The target is Dynein light chain Tctex-type 1-like from Sipha flava.

Target sequence: MGYLDEENHFDVNEVSDITKDSIEHTIGNQLYQRNMVNKWVNNVIDKSLMRLCQLAKPFKYMMICTILQKNGAGFYVASSCYWDNSTDRKCNVKWENESMYVILTIFGLAF

Starting minibinder sequence: ENEVEFVLKVKVDRGPLNERLKERIKRLSRYVLEERAKLVGKNVKEIDLEEDDDRLEAKVKVN

This is the structural model for those sequences.
């Protein structure tokens, strides 16, 4: 029986898909607006945490969301990375539209 | 060229937070905020964590 492995499994693809969907529904194709950034960040995080908590995994999820306005220069962040910690997991998500980047880091914190 | 706005939020899911978990969150927050500040050519001077009923939020000074 692999239920312990399944309960401790941090599925990076699932976490990435959930968070990308949250970004799409919150921002979509909207142009960067400085006065909307806090609202966008809060909504992305709140929607993502709600869905992640519904997975009923033994993690507390911690999210850090950064929004960067595009200025014509390229910007690179690895879209996913994996922290080598036996009980904690990490996912980096890079999302973009024409005017901005959204960079999310999600930790699964074992408790 | 356009200004890069550096907005960081740290949120933990709702629910009780014990002191051990809060300390882990503080360490991880500093680590990630420093990495993100490097992406925009800034240096983190101070991180101030504010605790509300069901979340932690970071206020960050950069230079």
């Amino acid at each position: 029986m692999g239920y312990l492995d399944e309960e401790n499994h941090f599925d990076v693809n699932e976490v990435s898909d959930i968070t990308k969907d949250s970004i799409e529904h919150t921002i979509g194709n909207q142009l960067y607006q400085r006065n909307m950034v806090n609202k966008w960040v809060n909504n992305v995080i709140d929607k993502s945490l709600m869905r992640l908590c519904q997975l009923a995994k033994p993690f507390k999820y911690m999210m850090i969301c950064t929004i960067l306005q595009k200025n014509g220069a390229g910007f690179y962040v690895a879209s996913s990375c994996y922290w080598d910690n036996s009980t904690d997991r990490k996912c980096n998500v890079k999302w973009e539209n024409e005017s901005m980047y959204v960079i999310l880091t999600i930790f699964g914190l074992a408790f | 060229e356009n200004e890069v706005e550096f907005v960081l939020k740290v949120k933990v899911d709702r629910g009780p937070l014990n002191e051990r978990l809060k300390e882990r969150i503080k360490r991880l927050s500093r680590y990630v905020l420093e990495e993100r500040a490097k992406l925009v050519g800034k240096n983190v001077k101070e991180i101030d964590l504010e605790e509300d009923d069901d979340r932690l939020e970071a206020k960050v000074k950069v230079n």

All structures and binding effects here are computed estimates, and it would take experiments to confirm them.

L8I with D13S is a predicted gain for binding. Binder position 8, in the first strand, rests against target T66 either way. In the following loop, D13 has a salt bridge to target K60 and touches C53. Serine gives those up, but keeps the backbone pairing with target Y61 and adds a hydrogen bond to that backbone. Binder V7 also pairs with target I67. Better strand pairing may explain the gain, though neither edit is tested alone. This variant becomes the parent, the design that further edits build on.

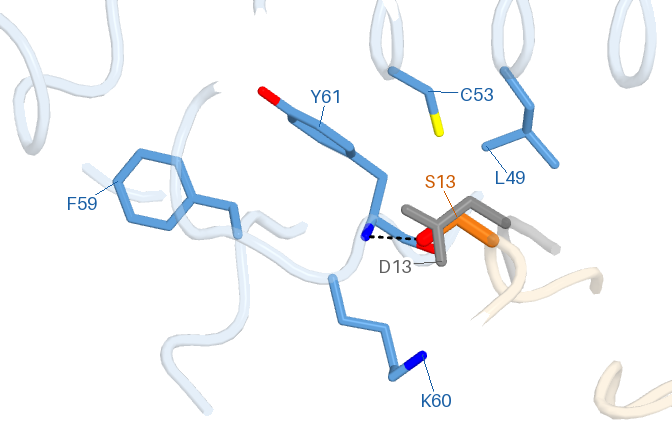
D13S near target K60 and Y61, with the old side chain gray, the new one orange and target residues blue. Here and below, any dashes link polar atoms that lie close in one sampled model; the text counts only contacts that most of the models share.

Next, E1S and E5Q are modeled together, and they appear to leave binding unaffected. Binder position 1 has little contact to lose. Glutamine at 5 still lies against target R34, but loses the salt bridge to it and the contact with target Y32, so that charge pair seems dispensable here. The parent stays.

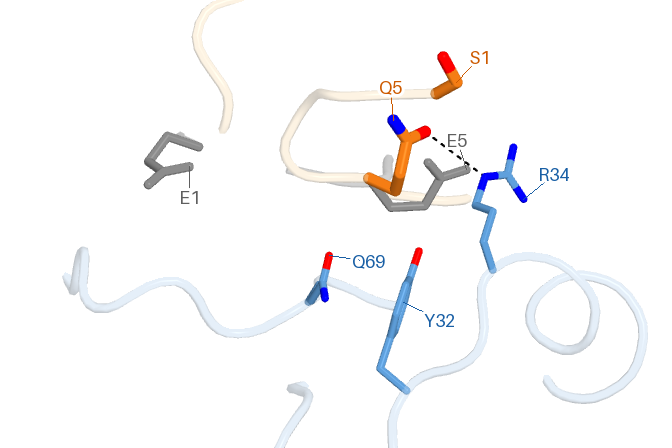
E5Q and E1S, shown with target Y32, R34 and Q69.

Here's what V32T does to this binder: it keeps predicted affinity about the same. V32, on the binder's helix, sits against target I64, T105 and F107. Threonine is similar in shape but more polar, and retains only I64. The swap seems tolerated, but it isn't kept.

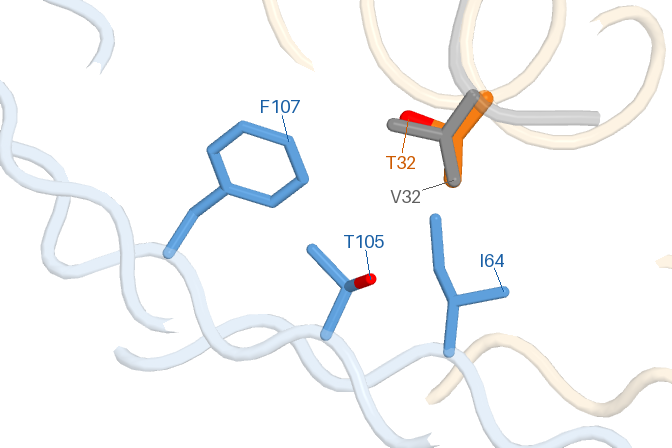
V32T beside target I64, T105 and F107.

Given N2P and L33F, the binder is expected to bind no differently. Binder N2, in the opening loop, and L33, on the helix, only graze the target, and neither replacement makes a lasting contact. Elsewhere, binder L28 picks up target W83 while some backbone hydrogen bonding is lost. Neither edit carries forward.

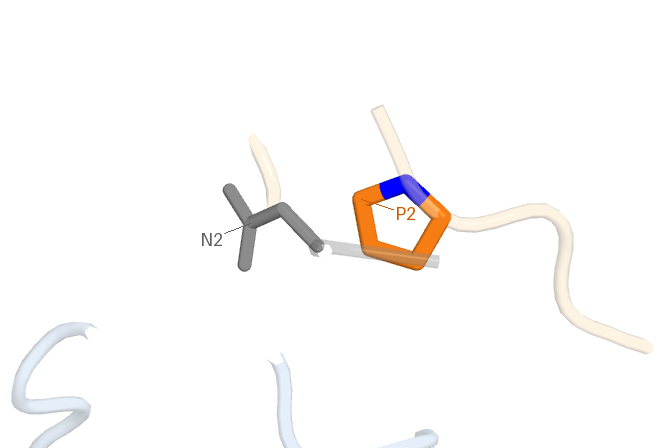
N2P, with the old binder laid onto the new pose and no target residue near enough to draw.

Change: F6M plus V7K. Predicted effect on the binder's hold: neither tighter nor looser. At the start of the binder's strand, methionine keeps target T66 but lets go of L68. Lysine loses valine's contact with target V37 and its backbone pairing with I67. This end of the strand seems able to absorb such losses, and the parent is unchanged.

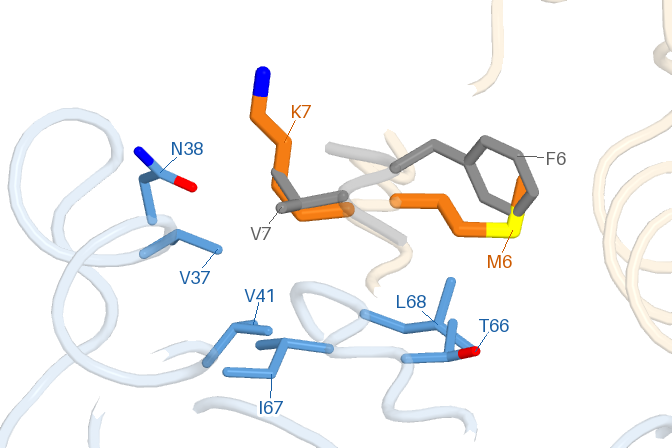
V7K and F6M among target V37, V41, T66, I67 and L68.

L17E with V32Y is a computed loss for binding. The glutamate, in a binder loop, gains a salt bridge to target K60 and reaches F111, but binder G15 loses its own hydrogen bond to that lysine. The tyrosine keeps target I64 and F107 and loses T105. Its ring may be too large for a spot that accepts valine or threonine, although either edit could be responsible. Both are dropped.

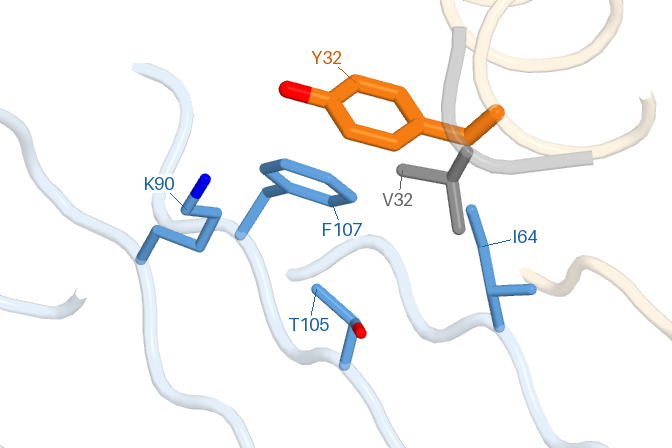
V32Y with target I64, K90, T105 and F107.

Modeled in this case are V10Y and V32K, which appear to impair binding. V10, mid-strand in the binder, nestles against target M62 and I64, whereas tyrosine finds no stable contact. Lysine at 32 trades target T105 for W83 and brings a charge to a largely hydrophobic surface. Either could disturb the packing around target I64, so the cause stays open. The parent stands.

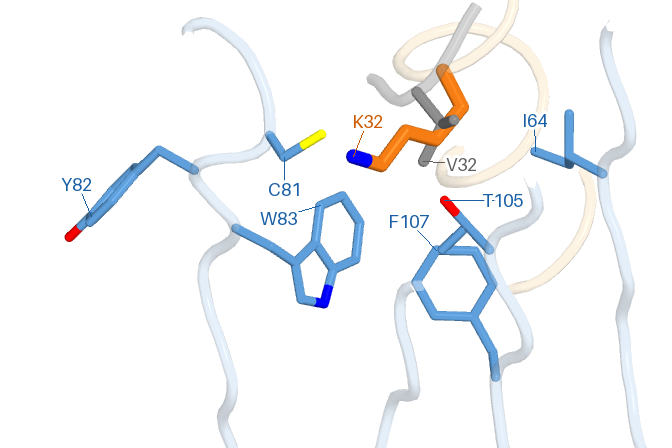
V32K with target I64, W83, T105 and F107.

Here's what V10M does on its own: it raises predicted affinity. Methionine touches the same target residues as valine, M62 and I64. A flexible hydrophobic chain plausibly fills this space better, where tyrosine's rigid ring fails to settle. Binder E5 also gains backbone pairing with target Q69, and binder V7 reaches target V41, while binder F6 leaves target T66. This is the new parent.

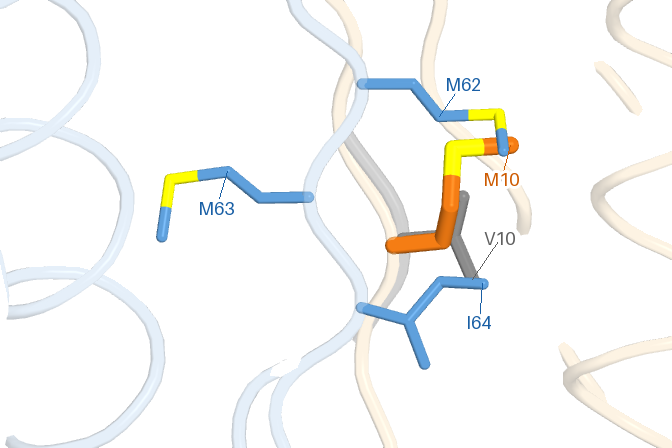
V10M alongside target M62, M63 and I64.

With P16F and Y31W, the prediction is that the binder will hold the target much as before. In the binder's loop, F16 meets target F111 and makes a backbone hydrogen bond to target K60, but binder R14 loses its equivalent bond, which may make it an even trade. W31 on the helix only skims target F107. The edits are left behind.

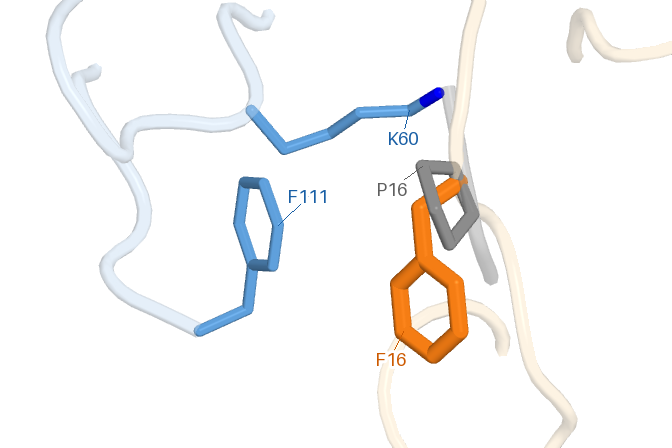
P16F near target K60 and F111.

Change: S29A and N43T. Modeled effect on the hold: about the same. Binder position 29 only brushes target M62 and I64 with either side chain, and position 43, in the binder's second strand, has no consistent contact. With so little altered at the interface, a neutral result makes sense. The parent stays.

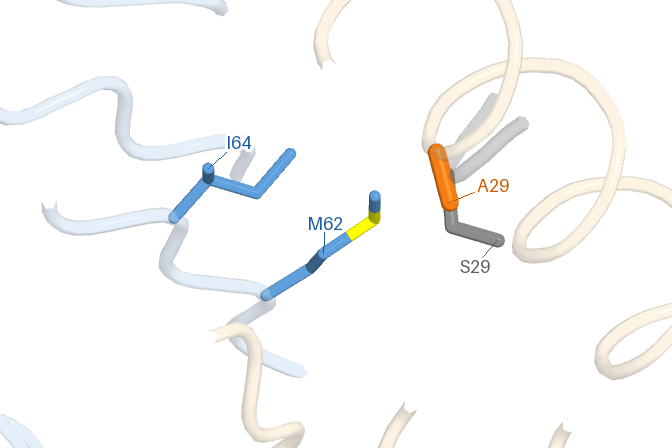
S29A near target M62 and I64.

V7Y with R24K is predicted to be binding-neutral. The tyrosine keeps the backbone pairing with target I67 and adds a hydrogen bond to target N38, while the lysine preserves the helix's salt bridge to target D88. Binder V4 and V40 both lose touch with target L68, perhaps offsetting the additions. This variant isn't kept.

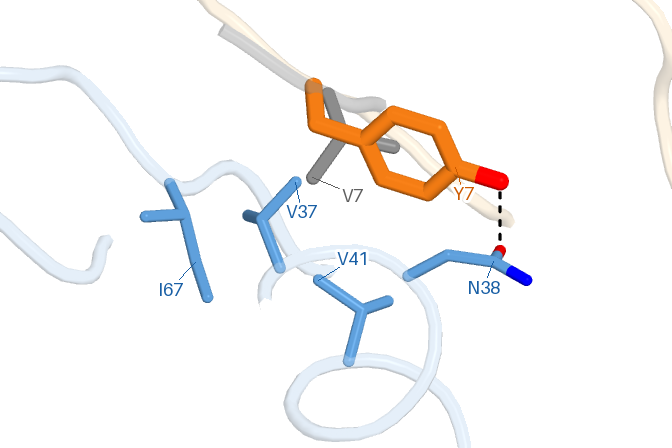
V7Y among target V37, N38, V41 and I67.

K9S and E35L are modeled next, and they appear to weaken binding. Binder K9 lays its long chain across target V41 and I45 and hydrogen bonds to N42, all on a target helix. Serine keeps only the backbone pairing with target C65. L35 on the binder's helix gains contact with target W83. Lost reach at 9 is the likelier cause, though it isn't isolated, and both edits are discarded.

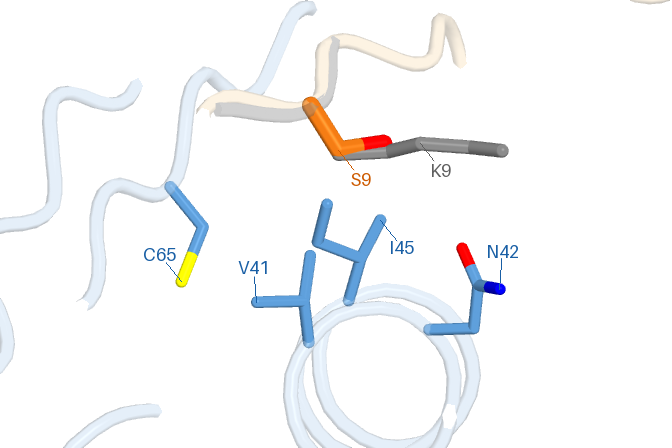
K9S with target V41, N42, I45 and C65.

Here's what K11L and P16R do together: they lower computed affinity. Leucine at binder strand position 11 retains the contact with target I45 and the pairing with M63, but cannot reproduce lysine's hydrogen bond to target N42 or salt bridge to D46. Binder R16 adds a backbone hydrogen bond to target K60. The missing polar interactions at 11 offer a reasonable explanation. The parent remains.

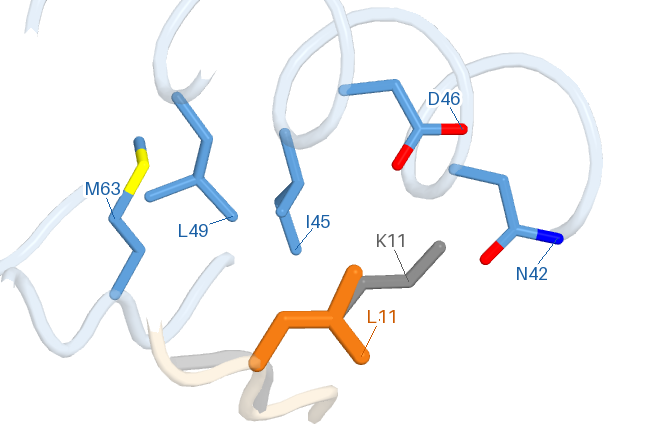
K11L with target N42, I45, D46 and M63.

If the binder is given V4P and V7D, it is expected to bind better. Aspartate at 7 exchanges valine's hydrophobic contacts and pairing with target I67 for a salt bridge to target R34 and a backbone hydrogen bond to T66. Proline at 4 leaves target L68 and hydrogen bonds through its backbone to target N38. Binder E3 now reaches target N42, and binder F6 lies against target N38 and V41. The whole N-terminal segment seems to resettle toward the target helix, so the credit belongs to the pair. This variant becomes the parent.

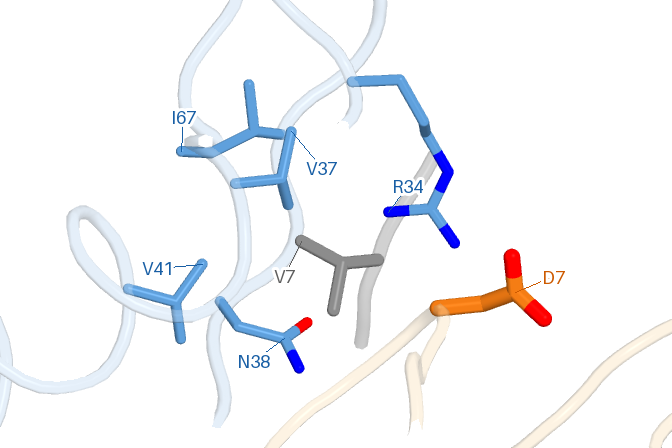
V7D with target R34, V37, N38, V41 and I67.

Change: F6I and R36N. Predicted effect on the hold: looser. Isoleucine loses the contacts that binder F6 has with the target helix, and the hydrogen bonds from binder E3 and P4 go too. On the binder's helix, the shorter asparagine gives up target I103 and T105 and hydrogen bonds to T66. The phenyl ring may be steadying the N-terminal arrangement, but this variant cannot separate the edits. It is set aside.

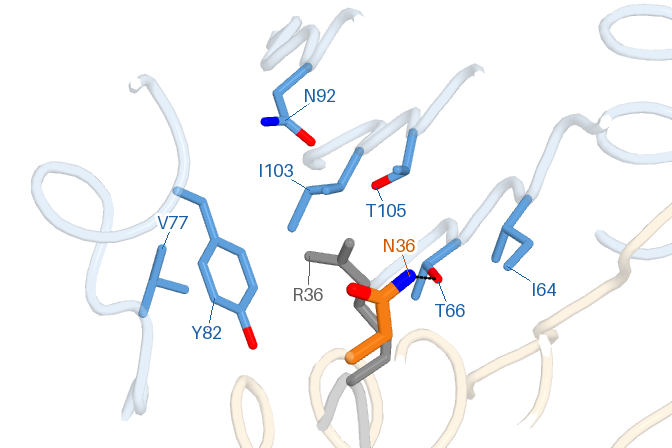
R36N with target T66, Y82, I103 and T105.

E3Y with K9I is a modeled loss for binding. Tyrosine in the binder's opening loop forfeits hydrogen bonds to target N38 and N42. Isoleucine at 9 still covers target V41 and I45, but has no polar tip for N42. As with K9S, this suggests that lysine's amine is useful, though again another edit is involved. The parent stays.

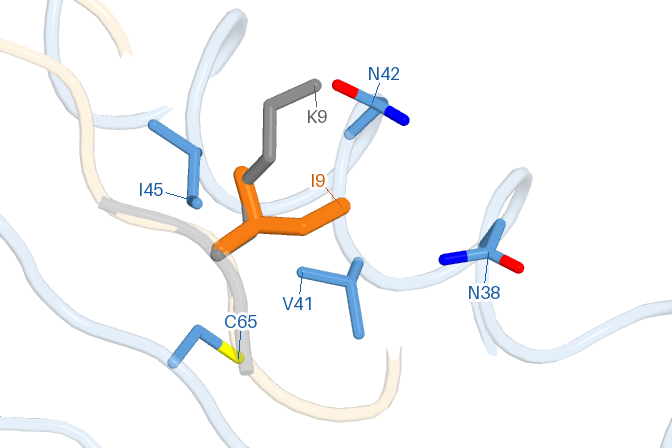
K9I near target N38, V41, N42 and I45.

The model here carries F6W and V40A, and they appear to impair binding. Tryptophan, like isoleucine, fails to take over the contacts of binder F6, and the same E3 and P4 hydrogen bonds vanish, so being aromatic doesn't seem sufficient. Alanine at 40 on the binder's helix also loses target L68 and F75. Either loss could matter, and neither edit is kept.

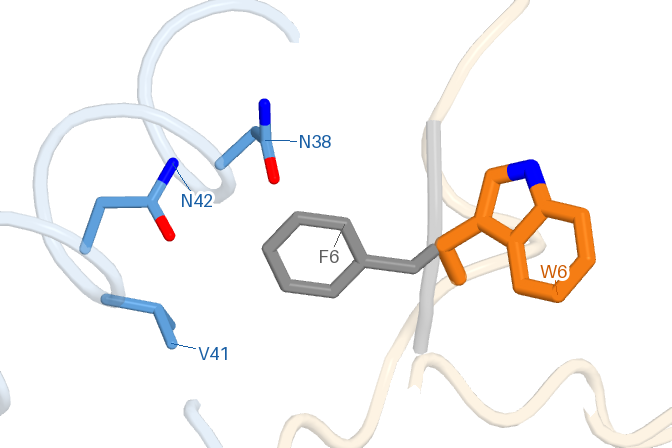
F6W with target N38, V41 and N42.

Here's what R36N does when paired with L49Y: it raises predicted affinity. Binder N36 again hydrogen bonds to target T66, while position 49, in the binder's second strand, has no persistent target contact before or after. The N-terminus shifts again, with binder P4 meeting target N71 and binder E5 engaging target Y32 as contacts with target N38 and N42 are shed. The contacts don't clearly explain the gain. Since R36N fares worse alongside F6I on the same parent, its partner evidently matters. Both edits are kept.

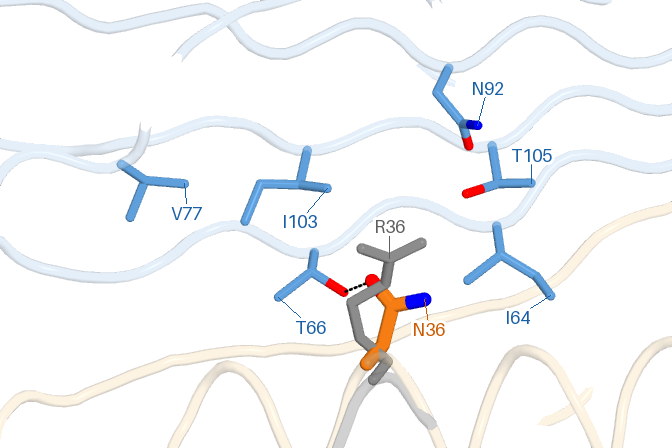
R36N with target T66, N92, I103 and T105.

That variant is the best overall. It carries V4P, V7D, L8I, V10M, D13S, R36N and L49Y, has a confidently modeled interface, and is predicted to bind far better than the starting design.

Final sequence: ENEPEFDIKMKVSRGPLNERLKERIKRLSRYVLEENAKLVGKNVKEIDYEEDDDRLEAKVKVN

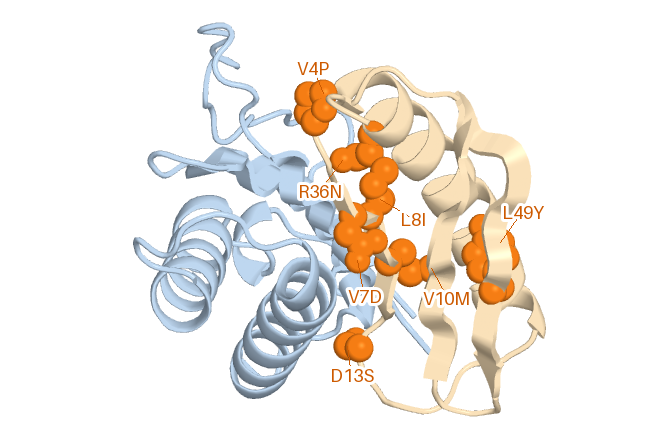
The final complex, with the target pale blue, the binder pale orange and side chains that differ from the start as orange spheres.

The predictions favor a binder strand whose backbone at positions 5, 7, 9, 11 and 13 pairs with target Q69, I67, C65, M63 and Y61. On the side facing the target helix, they favor lysines at 9 and 11, long enough to cover target V41 and I45 and polar enough to engage N42 and D46. On the other side, they favor a flexible hydrophobic methionine at 10 against target M62 and I64, the only gain traced to a single edit. The binder's helix covers target M62, I64, F107 and L109 with aliphatic I25, L28 and a compact V32.

Proline at binder position 4, aspartate at 7, isoleucine at 8, small polar residues at 13 and 36, and tyrosine at 49 are favored in the pairs tried. The things to avoid also come from paired edits: tyrosine at 10, bulk or charge at 32, removing the lysine at 9 or 11, isoleucine or tryptophan in place of F6 once P4 and D7 are present, and trimming V40. Adding aromatics at the binder's fringe positions 16, 31 and 33 brings no predicted benefit.